# A nanobody against a Bacteroidota transposase

The target is a transposase from Bacteroidota, and the sequence used here may be just one domain of the protein. The binder is a nanobody, a single antibody domain with three variable loops, CDR1, CDR2 and CDR3.

Target sequence: MSKRIFDEPFKRMALDLAHARGSIKDVAIELGISSNLLSKWKEREGIAKADTTSLSEDQQLIRKLQKELKEAQLERLRVSGLSMIIIL

Starting nanobody: QVQLVESGGGLVQAGGSLRLSCAVSGRTSSIVTMGWFRQAPGKEREFVATIVLKYSYLLYADSVKGRFTISRDTAKNMVFLQMNSLKIEDTALYYCAVRKRPPYASPDSDGLEDYWGQGTQVTVSS

A model of the two together, with the target as the first chain:
């Protein structure tokens, strides 16, 4: 009954953290979500990536750089999250 | 183990504001999220807002975005819900909730534990 609603930036942050740390379970616990839920989000991302595994070397490099950029942007959001909570 | 006490509910006219408070006491060091849920008569309990503590990430139900603000006071172990532009459909019993991490991660389950307050009534009149 106590279903929480997750926005897409939150899902992206969770996946980026899981990738960076190599542990779905540890990330799920610290975010207060089930590891099954985070695994489902990763499976959906993995299906999309499998569709592109035959990409050219240039396309694979572009994808890698885009992923690294998103991870850096997520880190910035995490660091600046306190400033986004104006009430503090 | 964890005690939650809500306050700040009451009767308010549509368009008005209320601020709910939740005092959290007991064994609080392993709390990972704090949040608010509500239940109107004859309906299932629904999500309102939560804070994911480690990253201070705020999540809201679409029905309250822009009108409600969740916040907390870390020093006092309190969580708040500022409710503005209240509508008749916001009438409900509002519950504070926290989620705690287990002492040890299990290979087969998260072991996350949920704790709920008794609720505070919010009634919005026309």
């Amino acid at each position: 009954m106590s279903k929480r609603i997750f926005d897409e930036p939150f899902k992206r942050m969770a996946l980026d953290l899981a990738h960076a740390r190599g542990s779905i379970k540890d990330v799920a616990i610290e975010l207060g979500i089930s590891s099954n839920l985070l695994s489902k989000w990763k499976e959906r991302e993995g299906i999309a990536k499998a569709d592109t595994t035959s990409l050219s070397e240039d396309q694979q490099l572009i994808r890698k750089l885009q992923k690294e950029l998103k991870e850096a942007q997520l880190e910035r959001l995490r660091v600046s999250g306190l400033s986004m909570i104006i009430i503090l | 183990q964890v005690q939650l006490v809500e306050s700040g509910g009451g009767l308010v006219q549509a368009g008005g504001s209320l601020r709910l408070s939740c005092a959290v006491s007991g064994r609080t060091s392993s709390i990972v999220t704090m949040g608010w849920f509500r239940q109107a008569p004859g309906k299932e309990r629904e999500f309102v807002a939560t804070i994911v503590l480690k990253y201070s990430y705020l999540l809201y139900a679409d029905s309250v975005k822009g009108r409600f603000t969740i916040s907390r006071d870390t020093a006092k172990n309190m969580v708040f819900l500022q409710m503005n532009s209240l509508k008749i459909e916001d009438t409900a019993l509002y519950y504070c909730a926290v989620r705690k991490r287990p002492p040890y991660a299990s290979p087969d389950s998260d072991g996350l534990e949920d704790y709920w307050g008794q609720g505070t009534q919010v009634t919005v009149s026309s």

The site lies in the target's N-terminal half and combines an opening loop, helical stretches and a short connecting loop. It offers nonpolar side chains, such as Phe10, Met13, Ile29 and Leu31, among charged ones, such as Arg4, Asp7, Lys25 and Glu30. The nanobody meets it with CDR2, CDR3 and part of its framework. Residues are numbered sequentially along each chain, without an antibody numbering scheme, and edits are always to the binder.

Every structure and outcome here is a computed prediction, and no affinity has been measured.

## Candidate 1: Y57N/L58V/L112S

In CDR2, Tyr57 lies against the target's Asp7, Pro9, Phe10 and Met13, hydrogen bonding to Asp7 and the Phe10 backbone. Its neighbour Leu58 has no steady contact. In CDR3, Leu112 rests on the target's Ile29, Gly32 and Ile33.

Against the starting design, the predicted outcome is a large loss. The model cannot place this binder with confidence. Two bulky contact residues become small and polar, which probably costs buried surface, but we cannot apportion the effect.

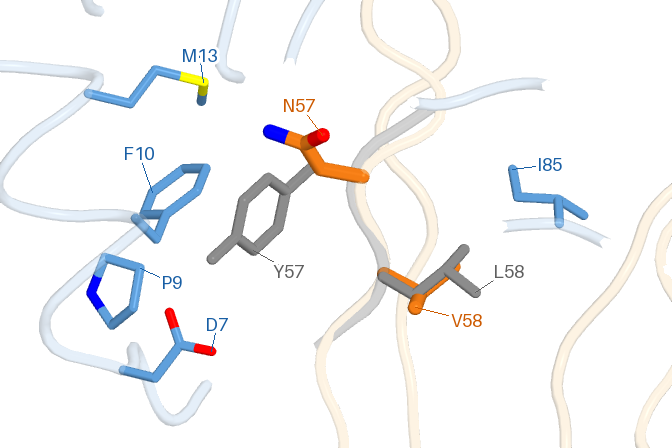
Y57N and L58V superimposed on the earlier pose near the target's Asp7, Pro9, Phe10 and Met13, with old side chains gray, new ones orange and target residues blue. Throughout, dashed lines are the polar contacts of just the one model drawn; the text counts only contacts that most of the models share.

## Candidate 2: Y55H/P102F/P107Y

Tyr55 in CDR2 contacts the target's Met13, Leu17, Glu30 and Leu31, and hydrogen bonds to Arg21 and Glu30. In CDR3, Pro102 and Pro107 only graze the target's Ile29 and Lys25, respectively.

In the prediction, these edits seem to hurt binding badly, and no reliable pose emerges. Histidine may be too short to serve both the nonpolar and the charged partners. Replacing two prolines could also reshape CDR3.

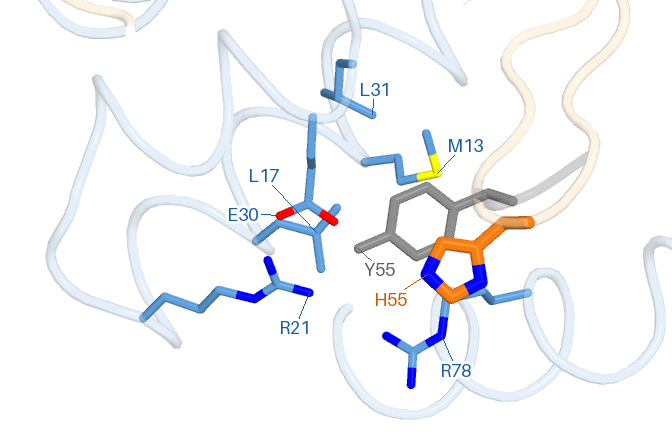
Y55H superimposed on the earlier pose, with the target's Met13, Leu17, Arg21, Glu30 and Leu31.

## Candidate 3: T33A

Thr33 in CDR1 makes only glancing contact with the target's Arg4, Leu31 and Gly32. Alanine removes its hydroxyl and a methyl group.

What T33A does to predicted binding is weaken it greatly, leaving the binder's position uncertain. Such light contacts do not explain the result. Threonine may support the neighbouring loops.

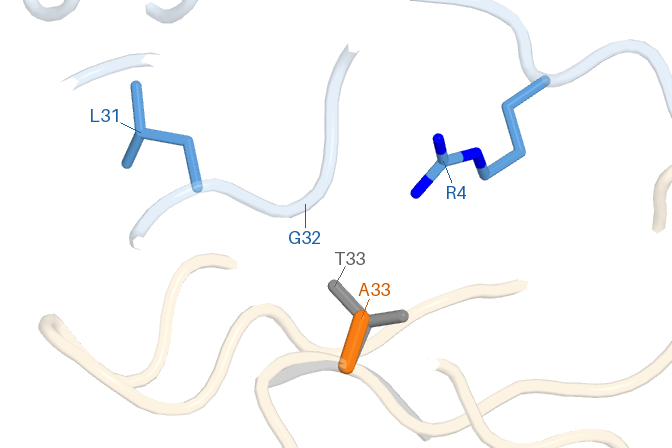
T33A on the earlier pose, near the target's Arg4, Leu31 and Gly32.

## Candidate 4: Y57K

Lysine replaces the binder's Tyr57, whose ring covers the target's Pro9, Phe10 and Met13 beside Asp7.

With the starting design still the comparison, the computed outcome is a large loss. No dependable complex is modelled. Lysine could in principle pair with the aspartate, but a thin, charged chain is probably a poor cover for this nonpolar patch.

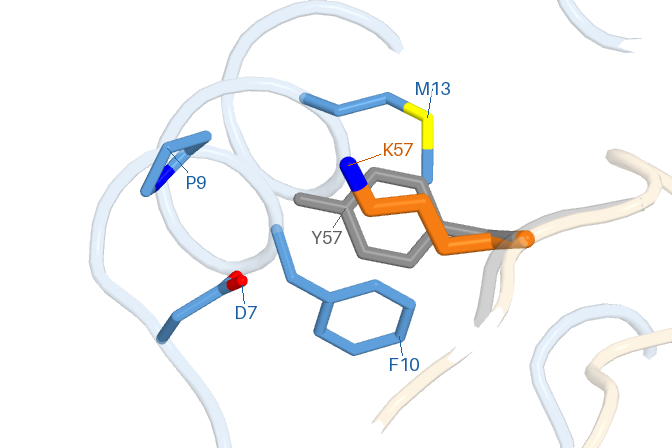
Y57K on the earlier pose, beside the target's Asp7, Pro9, Phe10 and Met13.

## Candidate 5: D110M

Asp110 in CDR3 touches the target's Ser34 and Ser35, hydrogen bonding to both the side chain and the backbone of Ser35.

This edit seems to hurt modelled binding severely, and the pose becomes unreliable. A carboxylate suits serine hydroxyls and backbone amides, so the longer, nonpolar methionine likely leaves those groups without a partner.

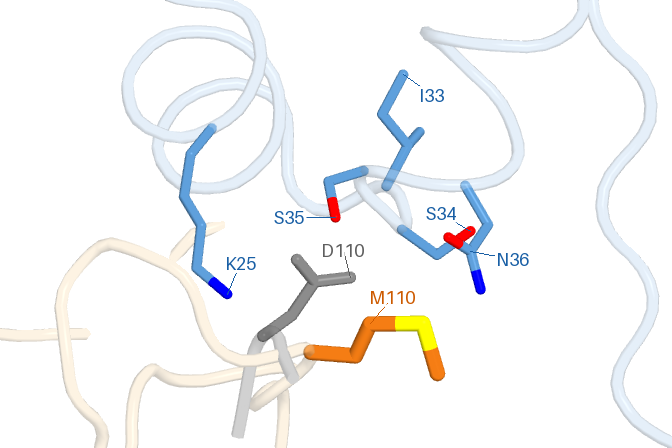
D110M on the earlier pose, near the target's Lys25, Ile33, Ser34, Ser35 and Asn36.

## Candidate 6: Y55I/S56P/Y57R

Three consecutive CDR2 residues change. The two tyrosines share the target's Met13 and between them reach from Asp7 to Leu31, while Ser56 has no lasting contact.

The expected effect is to weaken binding greatly, with no credible placement on the target. Both rings disappear and proline restricts the backbone between them. Any of these changes could be responsible.

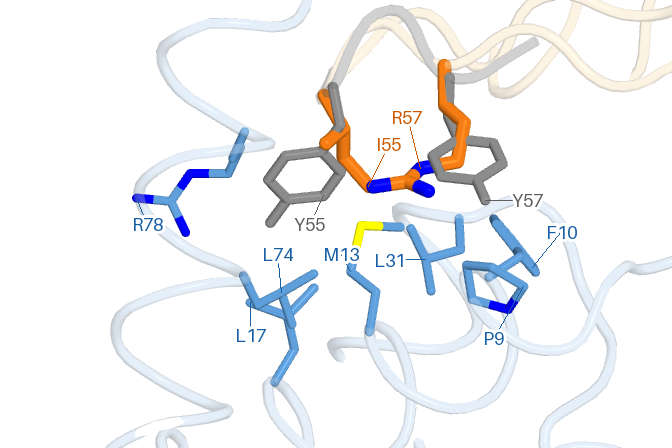
Y55I and Y57R on the earlier pose, with the target's Pro9, Phe10, Met13, Leu17 and Leu31.

## Candidate 7: K100A/A105P/D114E

All three edits fall in CDR3. Lys100 and Asp114 have no steady target contact, and Ala105 brushes the target's Lys25 and Ile29.

Compared with the starting design, the predicted outcome is a gain. This becomes the best design so far, and all three edits are carried forward.

The binder's Glu114 and Arg99 now touch the target's Met1, while Ala100 and Pro105 have no regular partner. Some contacts go: the binder's Tyr55 and Arg99 stop packing against the target's Glu30 and Gly32, respectively, and the binder's Ser106 loses its backbone hydrogen bond to the target's Lys25. Glutamate's extra reach may help, and proline may stiffen the loop, but neither is tested alone.

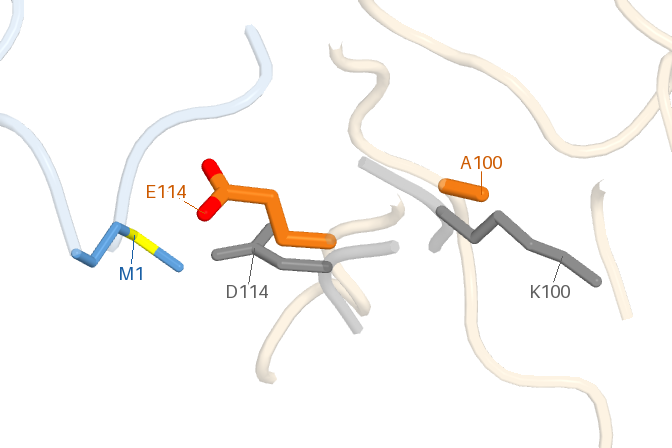
D114E and K100A, shown with the target's Met1.

## Candidate 8: T33R/Y57N/R99S

The binder's Thr33 skims the target's Arg4, Leu31 and Gly32, and Tyr57 contacts the target's Asp7, Phe10 and Met13. Arg99 in CDR3 lies against the target's Met1 and like-charged Arg4, and hydrogen bonds to the Gly32 backbone.

Relative to candidate 7, this set seems to hurt predicted binding badly. The model finds no convincing pose. Positions 33 and 57 have each proved sensitive alone, so we learn little about serine at 99.

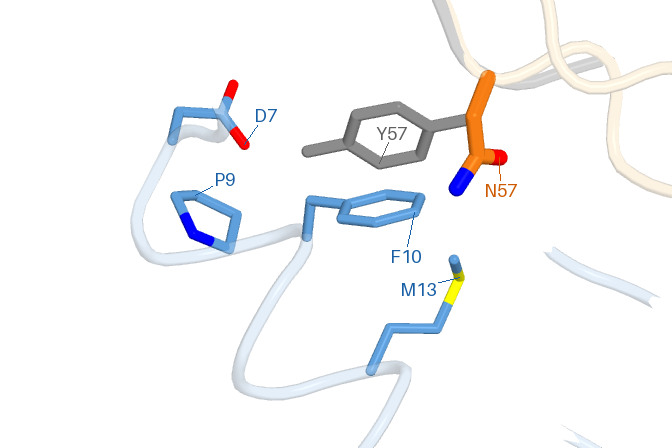
Y57N on the earlier pose, near the target's Asp7, Pro9, Phe10 and Met13.

## Candidate 9: P102E

In the best design so far, Pro102 in CDR3 has no consistent contact with the target. Glutamate adds a negative charge and frees the backbone.

What P102E does to computed binding is strengthen it. It joins the three earlier edits in the best design so far.

Glu102 makes no steady contact either, but the binder's Tyr55, Tyr57 and Ser109 recover contacts with the target: packing against Glu30, packing against Pro9 and a backbone hydrogen bond to Lys25, respectively. The benefit therefore looks indirect, perhaps arising from loop shape or overall charge.

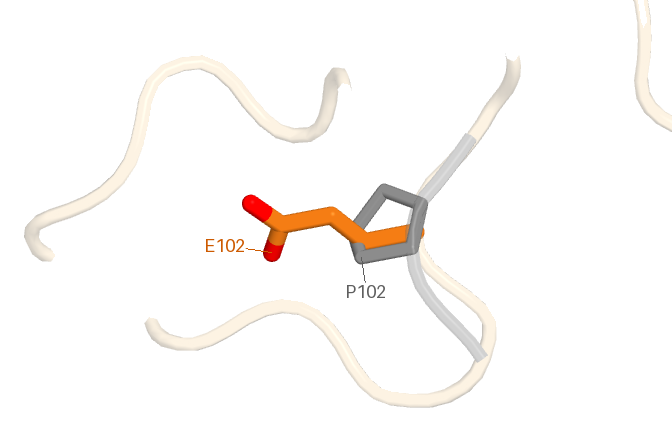
P102E, with no target residue close enough to be drawn.

## Candidate 10: L112D

The binder's Leu112 now touches the target's Met1 as well as Ile29, Gly32 and Ile33.

Against candidate 9, the modelled outcome is a large loss, with no trustworthy pose. Aspartate has a similar branched shape, but burying its charge among nonpolar groups is probably costly. Candidate 1, with serine here among other edits, is consistent with a need for a hydrophobic side chain.

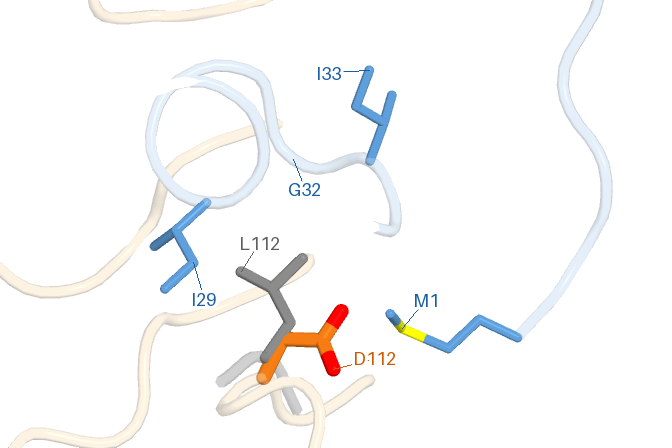
L112D on the earlier pose, among the target's Met1, Ile29, Gly32 and Ile33.

## Candidate 11: Y57I

Isoleucine offers a nonpolar replacement for the binder's Tyr57, which contacts the target's Asp7, Pro9, Phe10 and Met13.

This edit seems to hurt predicted binding. Ile57 still touches the target's Phe10 and Met13, but it misses Asp7 and Pro9 and makes neither hydrogen bond. The binder's Tyr55 also stops packing against the target's Met13 and Glu30. Hydrophobicity apparently does only part of tyrosine's job.

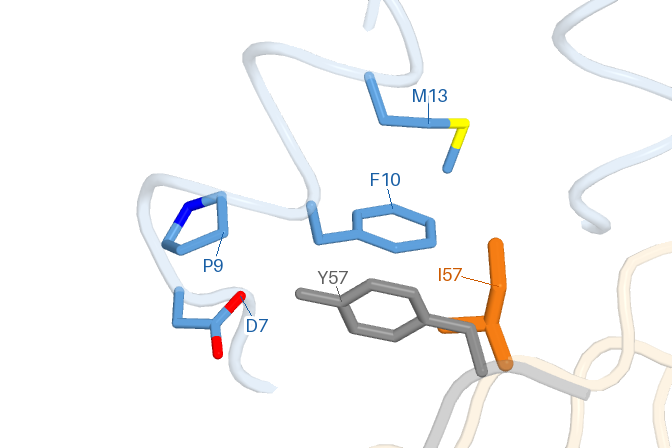
Y57I beside the target's Asp7, Pro9, Phe10 and Met13.

## Candidate 12: P107S

Pro107 in CDR3 makes only a marginal contact with the target's Lys25.

What P107S does to expected binding is leave it about as it is, and the edit is not kept. Ser107 has no steady partner. The binder's Arg99 gains a hydrogen bond to the target's Ser2, while the binder's Arg99, Leu112 and Glu114 all lose contact with the target's Met1. These shifts may cancel, or the contacts at the chain's tip may be worth little.

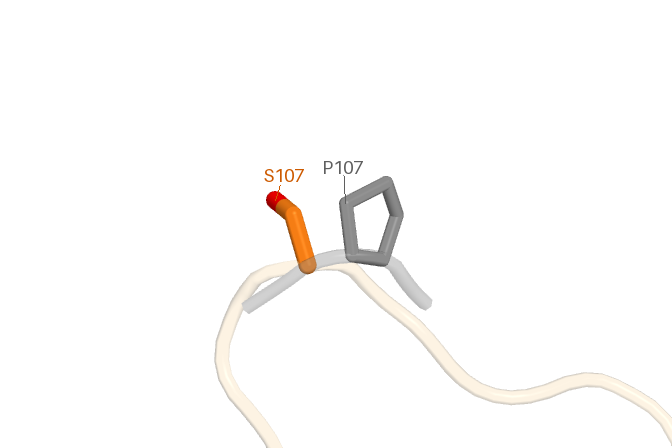
P107S, with no target residue near enough to appear.

## Candidate 13: K54G/Y55K/G111R

Lys54 in CDR2 forms a salt bridge with the target's Glu30, though it also sits near the like-charged Arg21. The binder's Tyr55 hydrogen bonds to both and covers nearby nonpolar residues. Gly111 in CDR3 grazes the target's Ile29.

Compared with the best design so far, the predicted outcome is a large loss, and the binding geometry is unresolved. Losing the salt bridge, swapping a ring for a charge and crowding a glycine position are all plausible causes.

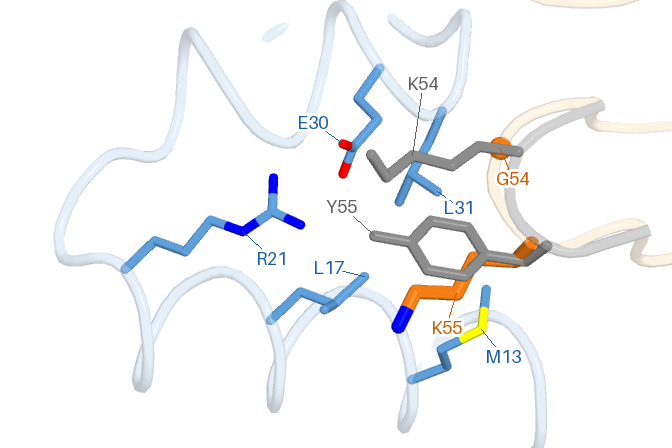
Y55K and K54G on the earlier pose, near the target's Met13, Leu17, Arg21, Glu30 and Leu31.

## Candidate 14: Y55F/Y57R/R99V

The binder's Tyr55 hydrogen bonds to the target's Arg21 and Glu30, and Tyr57 to the target's Asp7 and Phe10 backbone. The binder's Arg99 contacts the target's Met1 and Arg4 and bonds to the backbones of Ser2 and Gly32.

Together the edits seem to hurt computed binding severely, and no pose is well supported. Phenylalanine and valine cannot make side-chain hydrogen bonds, while arginine at 57 may share lysine's difficulty. The role of the Tyr55 hydroxyl is not isolated.

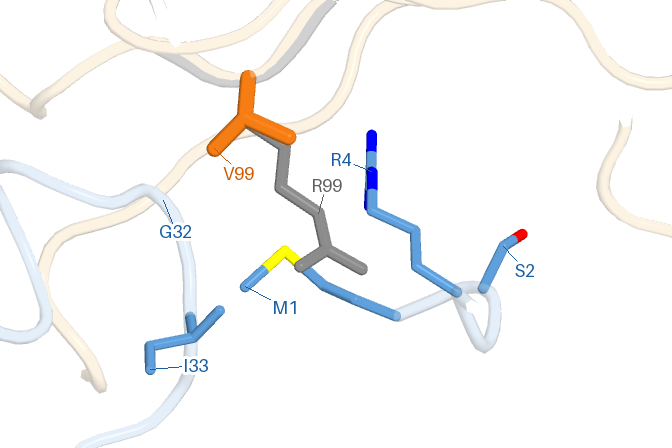
R99V on the earlier pose, with the target's Met1, Ser2, Arg4, Gly32 and Ile33.

## Candidate 15: Y55Q/S106G/S109T

The binder's Tyr55 spans the target's Met13, Leu17, Arg21, Glu30 and Leu31. In CDR3, Ser106 lightly touches the target's Lys25, and Ser109 makes a backbone hydrogen bond to it.

The predicted effect is to weaken binding greatly, leaving the pose in doubt. Glutamine can hydrogen bond but lacks a broad nonpolar face, which may matter here. The two serine edits could also disturb CDR3.

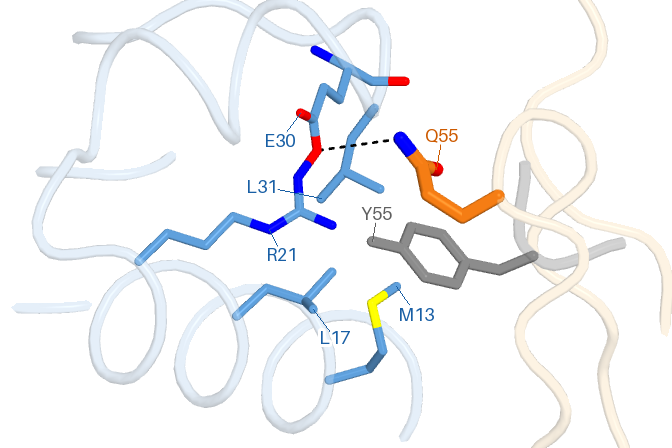
Y55Q with the target's Met13, Leu17, Arg21, Glu30 and Leu31.

## Candidate 16: Y57F/L59I/R99I

In CDR2, Tyr57 and Leu59 both lean on the target's Phe10, with the leucine also reaching the target's Phe6. The binder's Arg99 hydrogen bonds to the target backbone at Ser2 and Gly32.

Against the best design so far, the computed outcome is a large loss, and the binder cannot be placed reliably. Keeping a ring at 57 is not enough in this combination. The missing hydrogen bonds at 57 and 99, or the altered branching at 59, may be the reason.

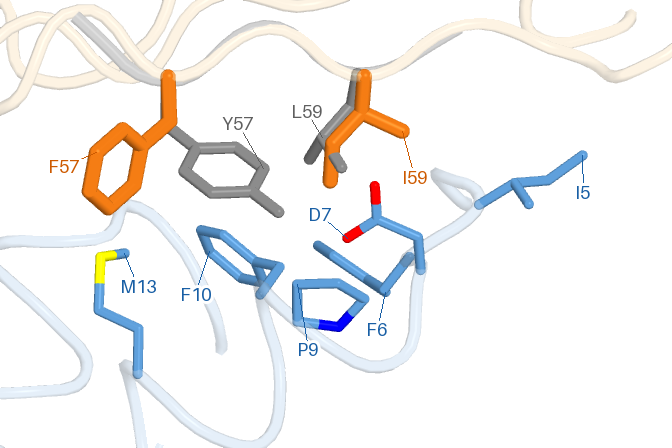
Y57F and L59I on the earlier pose, near the target's Ile5, Phe6, Asp7, Pro9, Phe10 and Met13.

## Candidate 17: Y57M

Flexible methionine replaces the binder's Tyr57, which covers the target's Pro9, Phe10 and Met13 and hydrogen bonds to Asp7 and the Phe10 backbone.

This edit seems to hurt modelled binding badly. Like isoleucine, Met57 keeps only the contacts with the target's Phe10 and Met13. The binder's Lys65 gains a salt bridge to the target's Asp7, but the binder's Thr50, Tyr55 and Ser109 lose their links to the target's Arg4, Met13 and Lys25, respectively. Tyrosine's rigid ring and polar tip may help seat the wider interface.

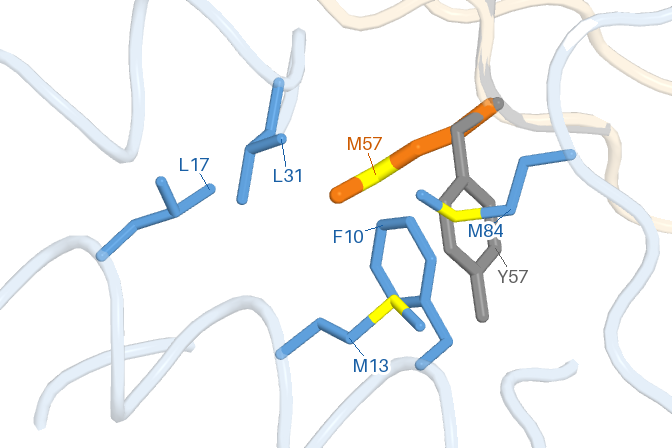
Y57M, with the earlier binder laid onto the new pose, near the target's Phe10, Met13, Leu17 and Leu31.

## Candidate 18: R99Q

The binder's Arg99 bonds to the target backbone at Ser2 and Gly32 and touches Met1 and Arg4, placing two positive charges close together.

What R99Q does to predicted binding is leave it essentially unchanged, so arginine stays. Gln99 touches the target's Met1 and Gly32, keeps the Gly32 backbone bond and hydrogen bonds to Arg4. Nearby, the binder's Phe37, Glu114 and Trp116 gain interactions with the target's Met1, while Leu112 loses its own. The binder's Thr50 also leaves the target's Arg4, and Glu114 gives up a bond to the target's Ser2 backbone. Relief of charge repulsion may balance what is lost.

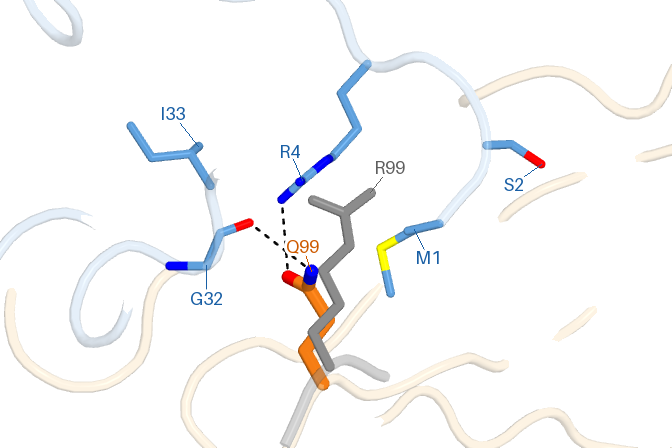
R99Q among the target's Met1, Ser2, Arg4, Gly32 and Ile33.

## The final design

The best design overall is candidate 9, carrying K100A/P102E/A105P/D114E. It is predicted to bind far better than the starting nanobody, although confidence in its modelled interface is only moderate.

Final nanobody: QVQLVESGGGLVQAGGSLRLSCAVSGRTSSIVTMGWFRQAPGKEREFVATIVLKYSYLLYADSVKGRFTISRDTAKNMVFLQMNSLKIEDTALYYCAVRAREPYPSPDSDGLEEYWGQGTQVTVSS

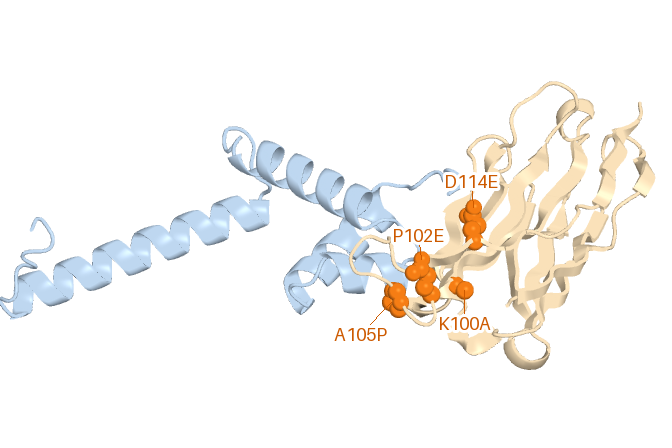
The whole final complex, with the target pale blue, the binder pale orange and side chains that differ from the start as orange spheres.

## What this target wants from a binder

The predictions favor tyrosine at binder position 57, where it covers the target's Pro9, Phe10 and Met13 and hydrogen bonds to Asp7. Lysine, isoleucine and methionine each fare worse. Tyrosine also appears to suit position 55, between the target's nonpolar patch and its Arg21 and Glu30, although it is only ever changed alongside other residues. Around these rings, the binder's Val52 and Leu59 add nonpolar contact and Lys54 supplies a salt bridge. Framework residues Phe37, Phe47 and Trp116 meet the target's opening loop.

In CDR3, the predictions favor a hydrophobic Leu112 against the target's Ile29 and Ile33, and a short, polar Asp110 beside the target's Ser34. Position 99 accepts arginine or glutamine, both of which bond to the target's Gly32 backbone. In the final model, the binder's Glu114 hydrogen bonds to the target's Ser2 and forms a salt bridge with its Arg4, though that edit is never tested alone.

The changes to avoid, by these predictions, are replacing either contact tyrosine, burying a charge at 112, putting methionine at 110 and trimming Thr33 to alanine. The computed gains come from CDR3 positions that begin with little or no target contact, while the main contact residues stay in place.